Designing a Minibinder Against a Paracoccaceae Response Regulatory Domain

A phenylalanine sits on a helix of the target, a response regulatory domain-containing protein from Paracoccaceae, in a site it shares with isoleucines, prolines, arginines and several polar residues. The binder is a helical miniprotein of 77 residues. All structures and binding effects described here are computed, and none has been measured.

Target sequence: MEKGQRLRMTETELAGLRALVADDNPINLQIIDSFLRRLGLTTTLVENGRQAVDQWAPGRFDILCLDIAMPELSGLEALRQIQRRAQTAGARVTPALAITANALPAQVSEYLAVGFDGCIAKPVRRVQIGEEIQRVLGRDAATAAE

Starting binder sequence: SSPELRDFIRQLLDAQDDPARFIRVLEEQMVPVFRENPAEFLEFQAMIRFIASEVSPEAFAKFQRLEREVNALNAAQ

Computed backbone of the complex, before any changes:
Amino acid sequence: MEKGQRLRMTETELAGLRALVADDNPINLQIIDSFLRRLGLTTTLVENGRQAVDQWAPGRFDILCLDIAMPELSGLEALRQIQRRAQTAGARVTPALAITANALPAQVSEYLAVGFDGCIAKPVRRVQIGEEIQRVLGRDAATAAE
Amino acid sequence: SSPELRDFIRQLLDAQDDPARFIRVLEEQMVPVFRENPAEFLEFQAMIRFIASEVSPEAFAKFQRLEREVNALNAAQ
Repeated sequence: MEKGQRLRMTETELAGLRALVADDNPINLQIIDSFLRRLGLTTTLVENGRQAVDQWAPGRFDILCLDIAMPELSGLEALRQIQRRAQTAGARVTPALAITANALPAQVSEYLAVGFDGCIAKPVRRVQIGEEIQRVLGRDAATAAE
Repeated sequence: SSPELRDFIRQLLDAQDDPARFIRVLEEQMVPVFRENPAEFLEFQAMIRFIASEVSPEAFAKFQRLEREVNALNAAQ
């Protein structure tokens, strides 16, 4: 299948979605930002887990893309804090992708147990991140009875 | 990370739809940037390879030649 067709399908489903992206390496942020914007998303970029927690608010983002290995506050702890804030506010949990250099099966199991909905191993490719966002949002509890 | 490395990456990302421009950015900047940033070459080598492979066969081939040059320079340390 031609890459253009696959990207076009992903762009249709993802256009206008709002992503919060956290990574302590500014080059990773540049790369992920470029990929997401080319897929039609708008992005908020932060440099650590504390900033991710501070930027999160109910209904503000459609997807979280969190690096795991960040200093001070890891992506695991950032997600836990966001989930606690969502529960306190009676808000839906924002779907989350882990983006990591470490994707051994036991590590991925840990990320999913904390509440990540998927995991992308670095280095990140545009098609891969688009497909994983589509998968996660297709499985998002948005279709659940409320 | 250095301002030069961040600018190099920005230029590559901006040139993804323009293979000739992508190749020129590689030719002009890749070796000097990664001589000064060898650890970051190891970190981003595979990502840039993937991007180049999606840009064009010529960009991929150019990246591979320059990749070998960077590796040779870094091994000489």

The binder's first and third helices lie against target Ile27, Ile31 and Phe35. The third also reaches target Asn25, Pro123 and Arg125, while a binder loop meets target Ser34 and Arg38. Each variant mutates the running best, initially this starting design, and is compared with it.

What happens with phenylalanine in place of Leu13 and tryptophan in place of Phe50? The pair is predicted to impair binding severely. Leu13, in the first helix, rests on target Gln30, Ile31 and Ser34, and Phe50, in the third, on target Pro123 and Arg125. Both mutations add bulk, but the variant cannot be placed reliably on the target, so its contacts offer no explanation. The starting design stays.

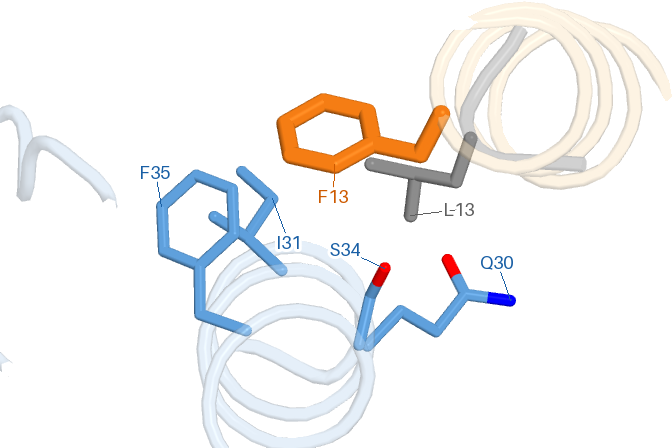
Phenylalanine in place of Leu13 near target Gln30, Ile31, Ser34 and Phe35, with the old side chain gray, the new one orange and target residues blue. Dashes in these pictures mark polar contacts in a single prediction; some don't hold up in repeat predictions, and the text doesn't count them.

How does phenylalanine in place of Met47 fare alongside tryptophan in place of Phe50? The combination is predicted to be neutral and is not kept. Phe47 retains methionine's contacts with target Ile31 and Pro123 and adds Phe35, while Trp50 trades target Pro123 for Phe35. Elsewhere, binder Ile51 loses target Phe35, Phe44 loses target Asn28, and Glu54 loses its salt bridge to target Arg125. Gains and losses may cancel.

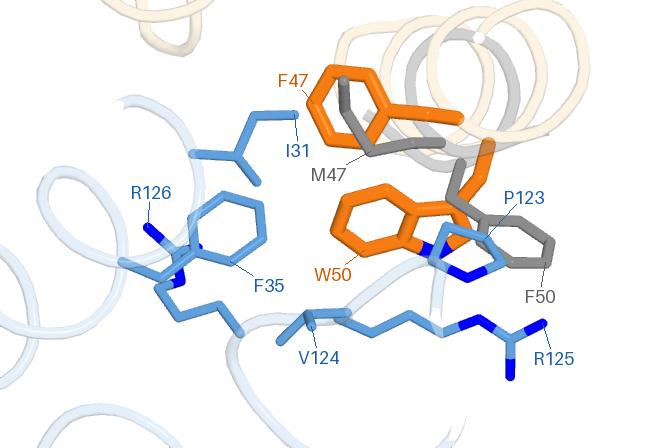
Phenylalanine in place of Met47 and tryptophan in place of Phe50, with target Ile31, Phe35, Pro123 and Arg125.

What does leucine in place of Ile51 do? It is predicted to improve binding and joins the running best. Isoleucine lies against target Phe35, whereas leucine only grazes it, and binder Gln16 gains a hydrogen bond to target Arg126. Leucine suits a helix better and may let the binder settle differently, though the local contact does not explain the gain.

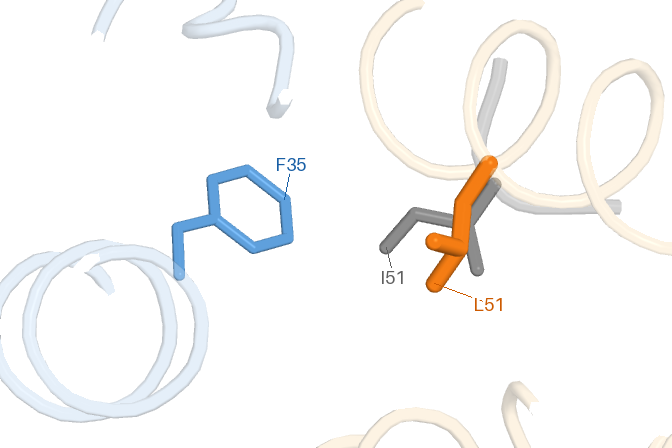
Leucine in place of Ile51, beside target Phe35.

What about glutamine in place of Asp17 with leucine in place of Phe50? This variant is predicted to bind more weakly and is set aside. Leu50 still meets target Pro123 and Arg125. In the binder loop, however, uncharged Gln17 gives up the salt bridge to target Arg38, and Gln16 loses its bond to target Arg126. The missing charge is a plausible cause, although the mutations are not separated.

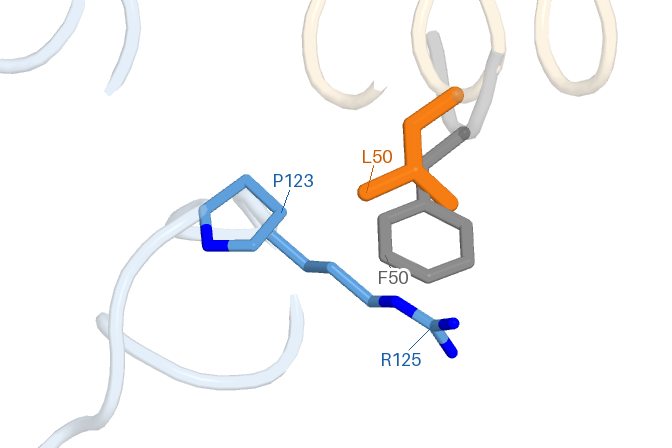
Leucine in place of Phe50, with target Pro123 and Arg125.

What is the effect of serine in place of Met47? It is predicted to stabilize the complex and is carried forward. Methionine leans on target Ile31, while serine only brushes Ile31 and Pro123. Since less contact does better, this spot on the third helix may gain little from being filled, and a short side chain may let its neighbors seat more easily.

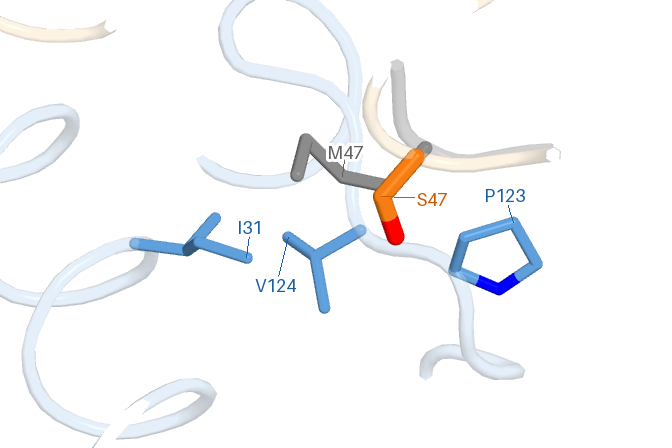
Serine in place of Met47, near target Ile31, Pro123 and Val124.

How does the binder respond to valine in place of Ile9 and leucine in place of Ser47? The pair is predicted to be strongly deleterious and is dropped. Val9, in the first helix, keeps isoleucine's contact with target Ile27, and Leu47 presses on target Ile31, which serine hardly reaches. Renewed bulk at 47 may be responsible, but valine could contribute.

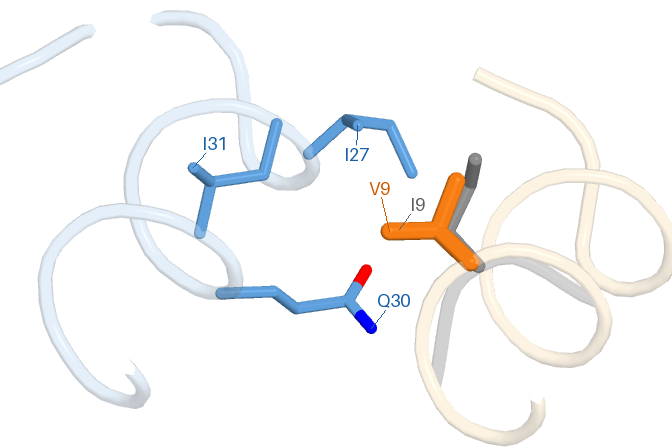
Valine in place of Ile9, with target Ile27, Gln30 and Ile31.

What follows from methionine in place of Phe44? Binding is predicted to weaken, so phenylalanine stays. From the third helix, the ring spans target Asn25, Ile27, Asn28 and Ile31, but methionine holds only Ile27. It seems to surrender that broad contact without offering a polar interaction in return.

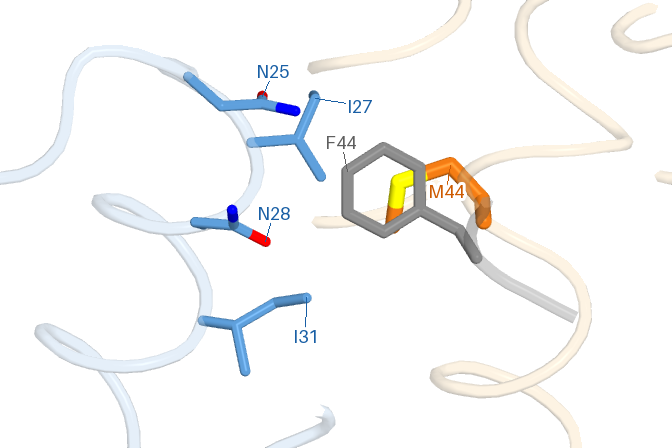
Methionine in place of Phe44, with target Asn25, Ile27, Asn28 and Ile31.

And valine in place of Ile9 with asparagine in place of Phe44? This variant is predicted to bind more tightly and becomes the running best. Asn44 gives up target Asn28 and Ile31, but keeps Ile27 and hydrogen-bonds to Asn25, a natural partner for an amide. Val9 touches target Gln30 as well as Ile27. Target Pro26 passes from binder Arg6 to Ser1, and binder Glu54 comes to rest on target Arg125. The new hydrogen bond may help, but the credit belongs to the pair.

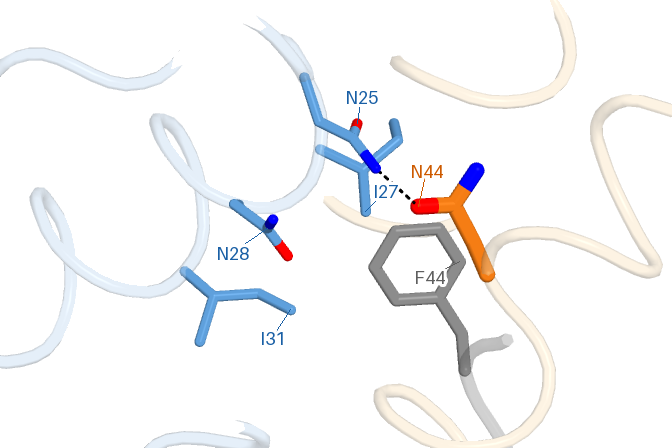
Asparagine in place of Phe44, with target Asn25, Ile27, Asn28 and Ile31.

What comes of proline in place of Asp14? It is predicted to destabilize the complex and is not kept. Neither residue has a lasting target contact, yet binder Gln16 switches its hydrogen bond from target Ser34 to Arg38, and Leu51 picks up target Ile31. Proline lacks a backbone hydrogen-bond donor and may distort the first helix just before the loop.

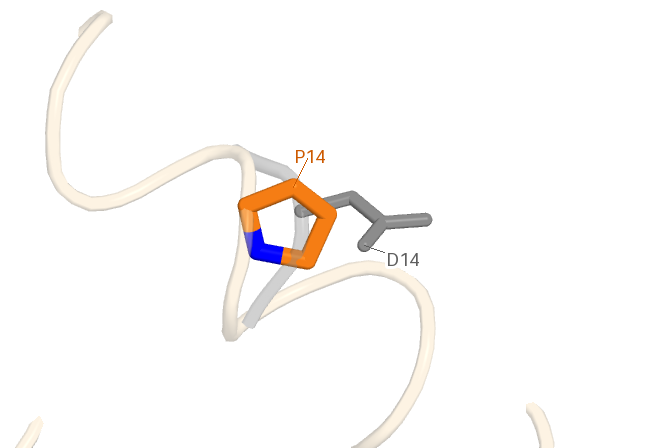
Proline in place of Asp14, with no target residue close enough to draw.

How do alanine in place of Phe50 and tyrosine in place of Glu54 perform? Together they are predicted to be beneficial, and both enter the running best. Phe50 touches only target Pro123 at this stage, while alanine meets Pro123 and Arg125. Tyr54 leaves glutamate's partner, target Arg125, to lie against Arg126 and Val127 and hydrogen-bond to Arg126. Tyrosine's ring and hydroxyl suit this partly greasy, partly polar surface, and alanine, a helical turn away, may allow a closer approach. Neither is tested alone.

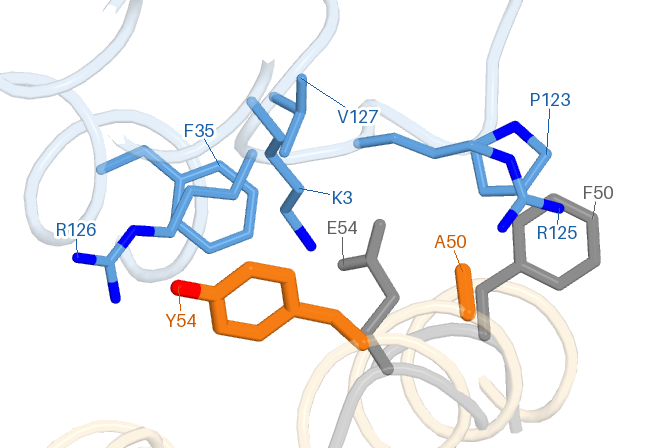
Tyrosine in place of Glu54 and alanine in place of Phe50, with target Phe35, Pro123, Arg125, Arg126 and Val127.

What if the binder has isoleucine in place of Val9 and phenylalanine in place of Asn44? Restoring these starting residues is predicted to impair binding, so the running best stands. Ile9 keeps target Ile27 but loses Gln30. Phe44 touches target Asn25 and Ile27 without asparagine's hydrogen bond, although binder Glu43 now bonds to Asn25. The smaller pair again does better, this time with Ala50 and Tyr54 present.

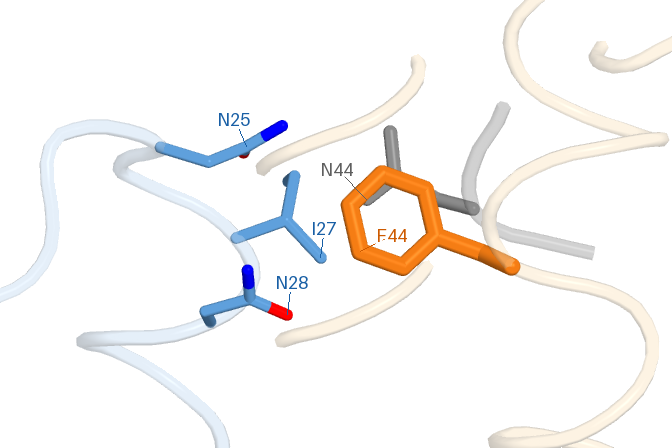
Phenylalanine in place of Asn44, with target Asn25, Ile27 and Asn28.

What do leucine in place of Asn44 and phenylalanine in place of Leu51 bring? The variant is predicted to bind far more weakly and is discarded. Leu44 keeps target Ile27 but cannot hydrogen-bond to Asn25, and Phe51 adds target Ile31 to leucine's contact with Phe35. Binder Ser1 loses target Pro26, and Gln16 loses its bond to target Arg126. Lost polar pairing, crowding by the ring, or both could be involved.

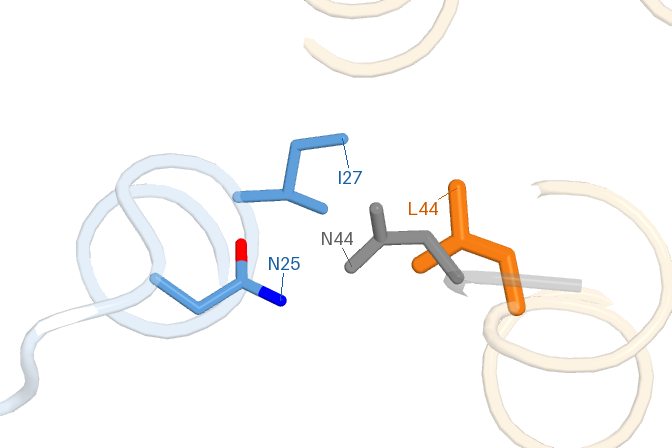
Leucine in place of Asn44, with target Asn25 and Ile27.

What does glycine in place of Ala50 change? It is predicted to be deleterious, and alanine stays. Alanine sits against target Pro123 and Arg125, while glycine scarcely reaches Pro123. Binder Ser47 gains a hydrogen bond to target Asn28, which apparently does not make up for the missing methyl group and perhaps a looser helix.

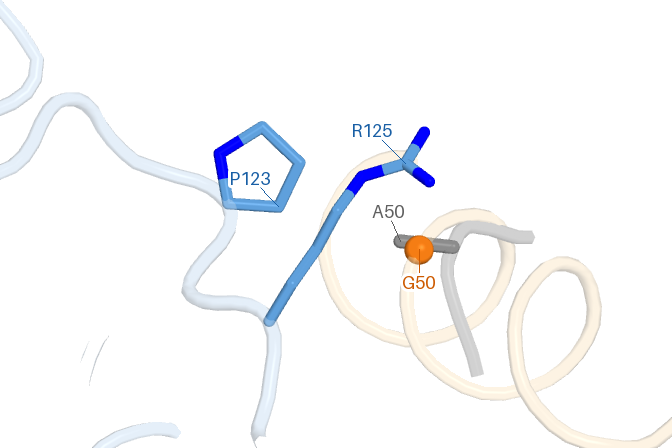
Glycine in place of Ala50, near target Pro123 and Arg125.

How does glutamate in place of Asp17 compare? It is predicted to leave binding about unchanged, so aspartate remains. Both form salt bridges to target Arg38 and Arg126, and the longer glutamate also lies along Arg38. Charge seems to matter more than length here.

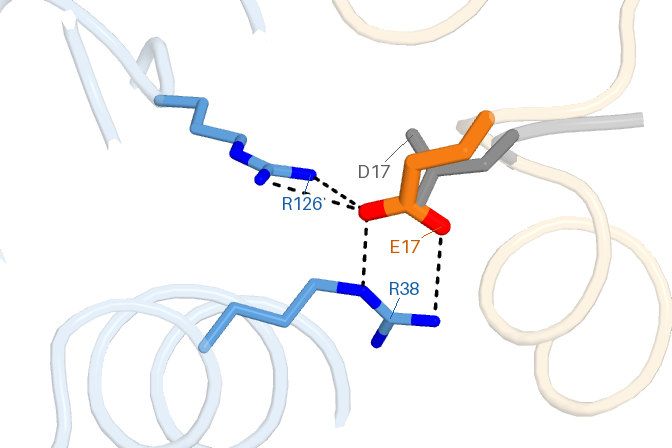
Glutamate in place of Asp17, with target Arg38 and Arg126.

What is the result of histidine in place of Val9? The mutation is predicted to destabilize the complex greatly and is not adopted. Histidine keeps target Ile27 but loses Gln30. Binder Asn44 loses both target Asn25 and Ile27, and Ser1 loses target Pro26, though Arg6 gains Ile27. A larger, polar ring may fit poorly against the target isoleucine and disturb both binder helices.

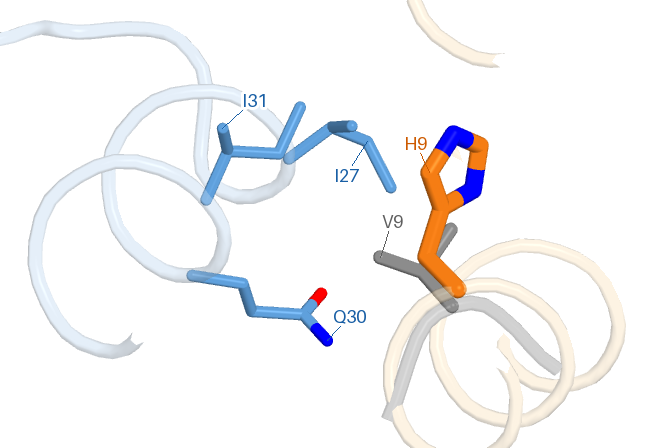
Histidine in place of Val9, with target Ile27, Gln30 and Ile31.

What happens with proline in place of Asp17 and arginine in place of Glu43? Weaker binding is predicted, and neither is kept. Pro17 forfeits the salt bridges to target Arg38 and Arg126, and binder Gln16 loses both arginines and target Ser34. Glu43 only skims target Asn25, and Arg43 finds no lasting partner. Binder Val9, Leu13 and Leu51 gain hydrophobic contacts, but the disrupted loop probably outweighs them.

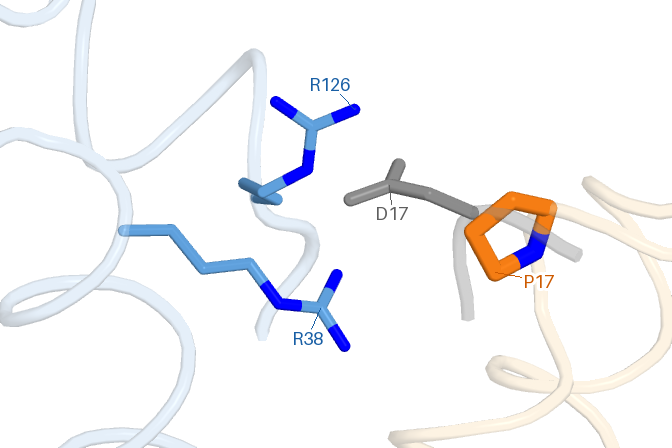
Proline in place of Asp17, with target Arg38 and Arg126.

How about isoleucine in place of Val9 with glutamate in place of Ala50? The pair is predicted to impair binding and is left behind. Position 9 still meets target Ile27 and Gln30, and position 50 still meets target Pro123 and Arg125, with no salt bridge from the glutamate. Binder Tyr54 loses its hydrogen bond to target Arg126, perhaps because one of the larger side chains shifts the fit.

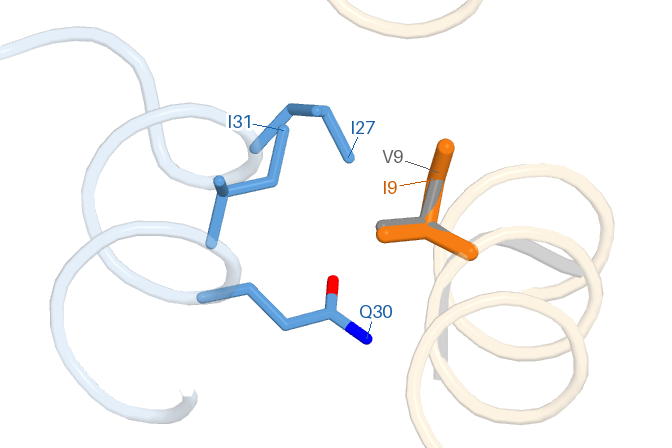
Isoleucine in place of Val9, with target Ile27, Gln30 and Ile31.

What do leucine in place of Arg6 and tyrosine in place of Ser47 do? They are predicted to destabilize the complex and are not retained. Leu6 keeps the backbone hydrogen bond to target Gln30 but shifts its packing from Gln30 to Pro26 and Ile27. Tyr47 presses on target Asn28, Ile31 and Pro123, which serine just brushes. Binder Val9 gains target Ile31, while Ser1 loses target Ile27. The result fits a preference for a small residue at 47, without isolating it.

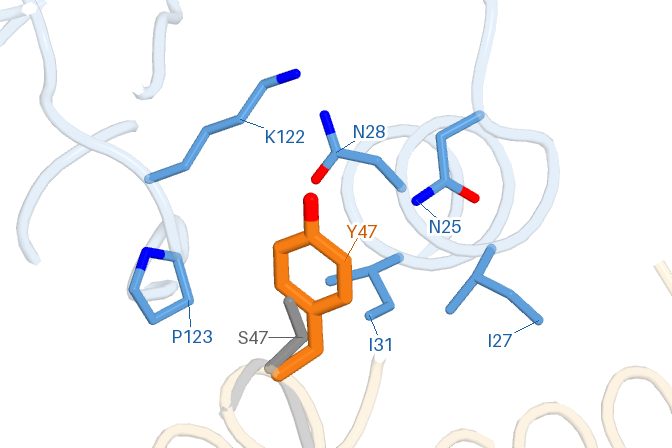
Tyrosine in place of Ser47, with target Asn25, Ile27, Asn28, Ile31, Lys122 and Pro123.

What difference does methionine in place of Leu5 make? It is predicted to be neutral, and leucine stays. Both lie against target Ile27, suggesting that either hydrophobic side chain serves at this point in the first helix.

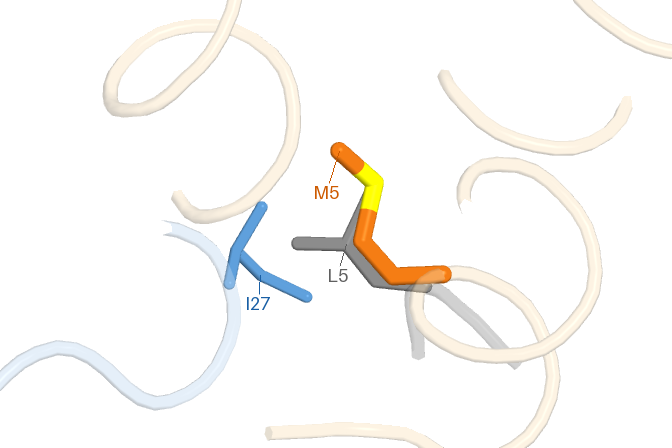
Methionine in place of Leu5, beside target Ile27.

The best design overall carries Val9, Asn44, Ser47, Ala50, Leu51 and Tyr54. It is predicted to bind far more tightly than the starting design, and its interface is modelled with confidence.

Final binder sequence: SSPELRDFVRQLLDAQDDPARFIRVLEEQMVPVFRENPAEFLENQASIRALASYVSPEAFAKFQRLEREVNALNAAQ

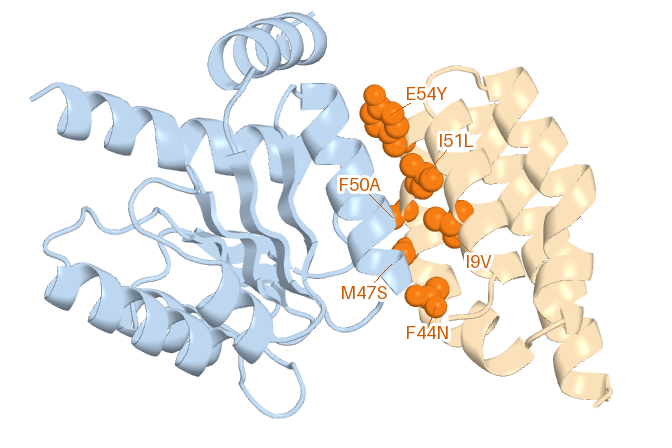
The final complex, with the target pale blue, the binder pale orange and side chains that differ from the start as orange spheres.

The predictions favor modest hydrophobic side chains along the binder's first helix: leucine or methionine at 5 and valine at 9 against target Ile27, with Leu13 on target Gln30, Ile31 and Ser34. In the loop, they favor an acid at 17 for target Arg38 and Arg126, with Gln16 hydrogen-bonding to target Ser34 and Arg126.

On the third helix, they favor asparagine at 44 for target Asn25, a small serine at 47, alanine at 50 against target Pro123 and Arg125, leucine at 51 beside target Phe35, and tyrosine at 54 on target Arg126 and Val127. The evidence for Asn44 and Tyr54 comes from paired mutations.

The predictions disfavor histidine at 9, proline at 14, methionine at 44 and glycine at 50. Less certainly, because these come in pairs, they disfavor removing the charge at 17 or adding bulk at 13, 47 or 51. Extra hydrophobic contact does not reliably help, especially when polar contacts are lost along with it.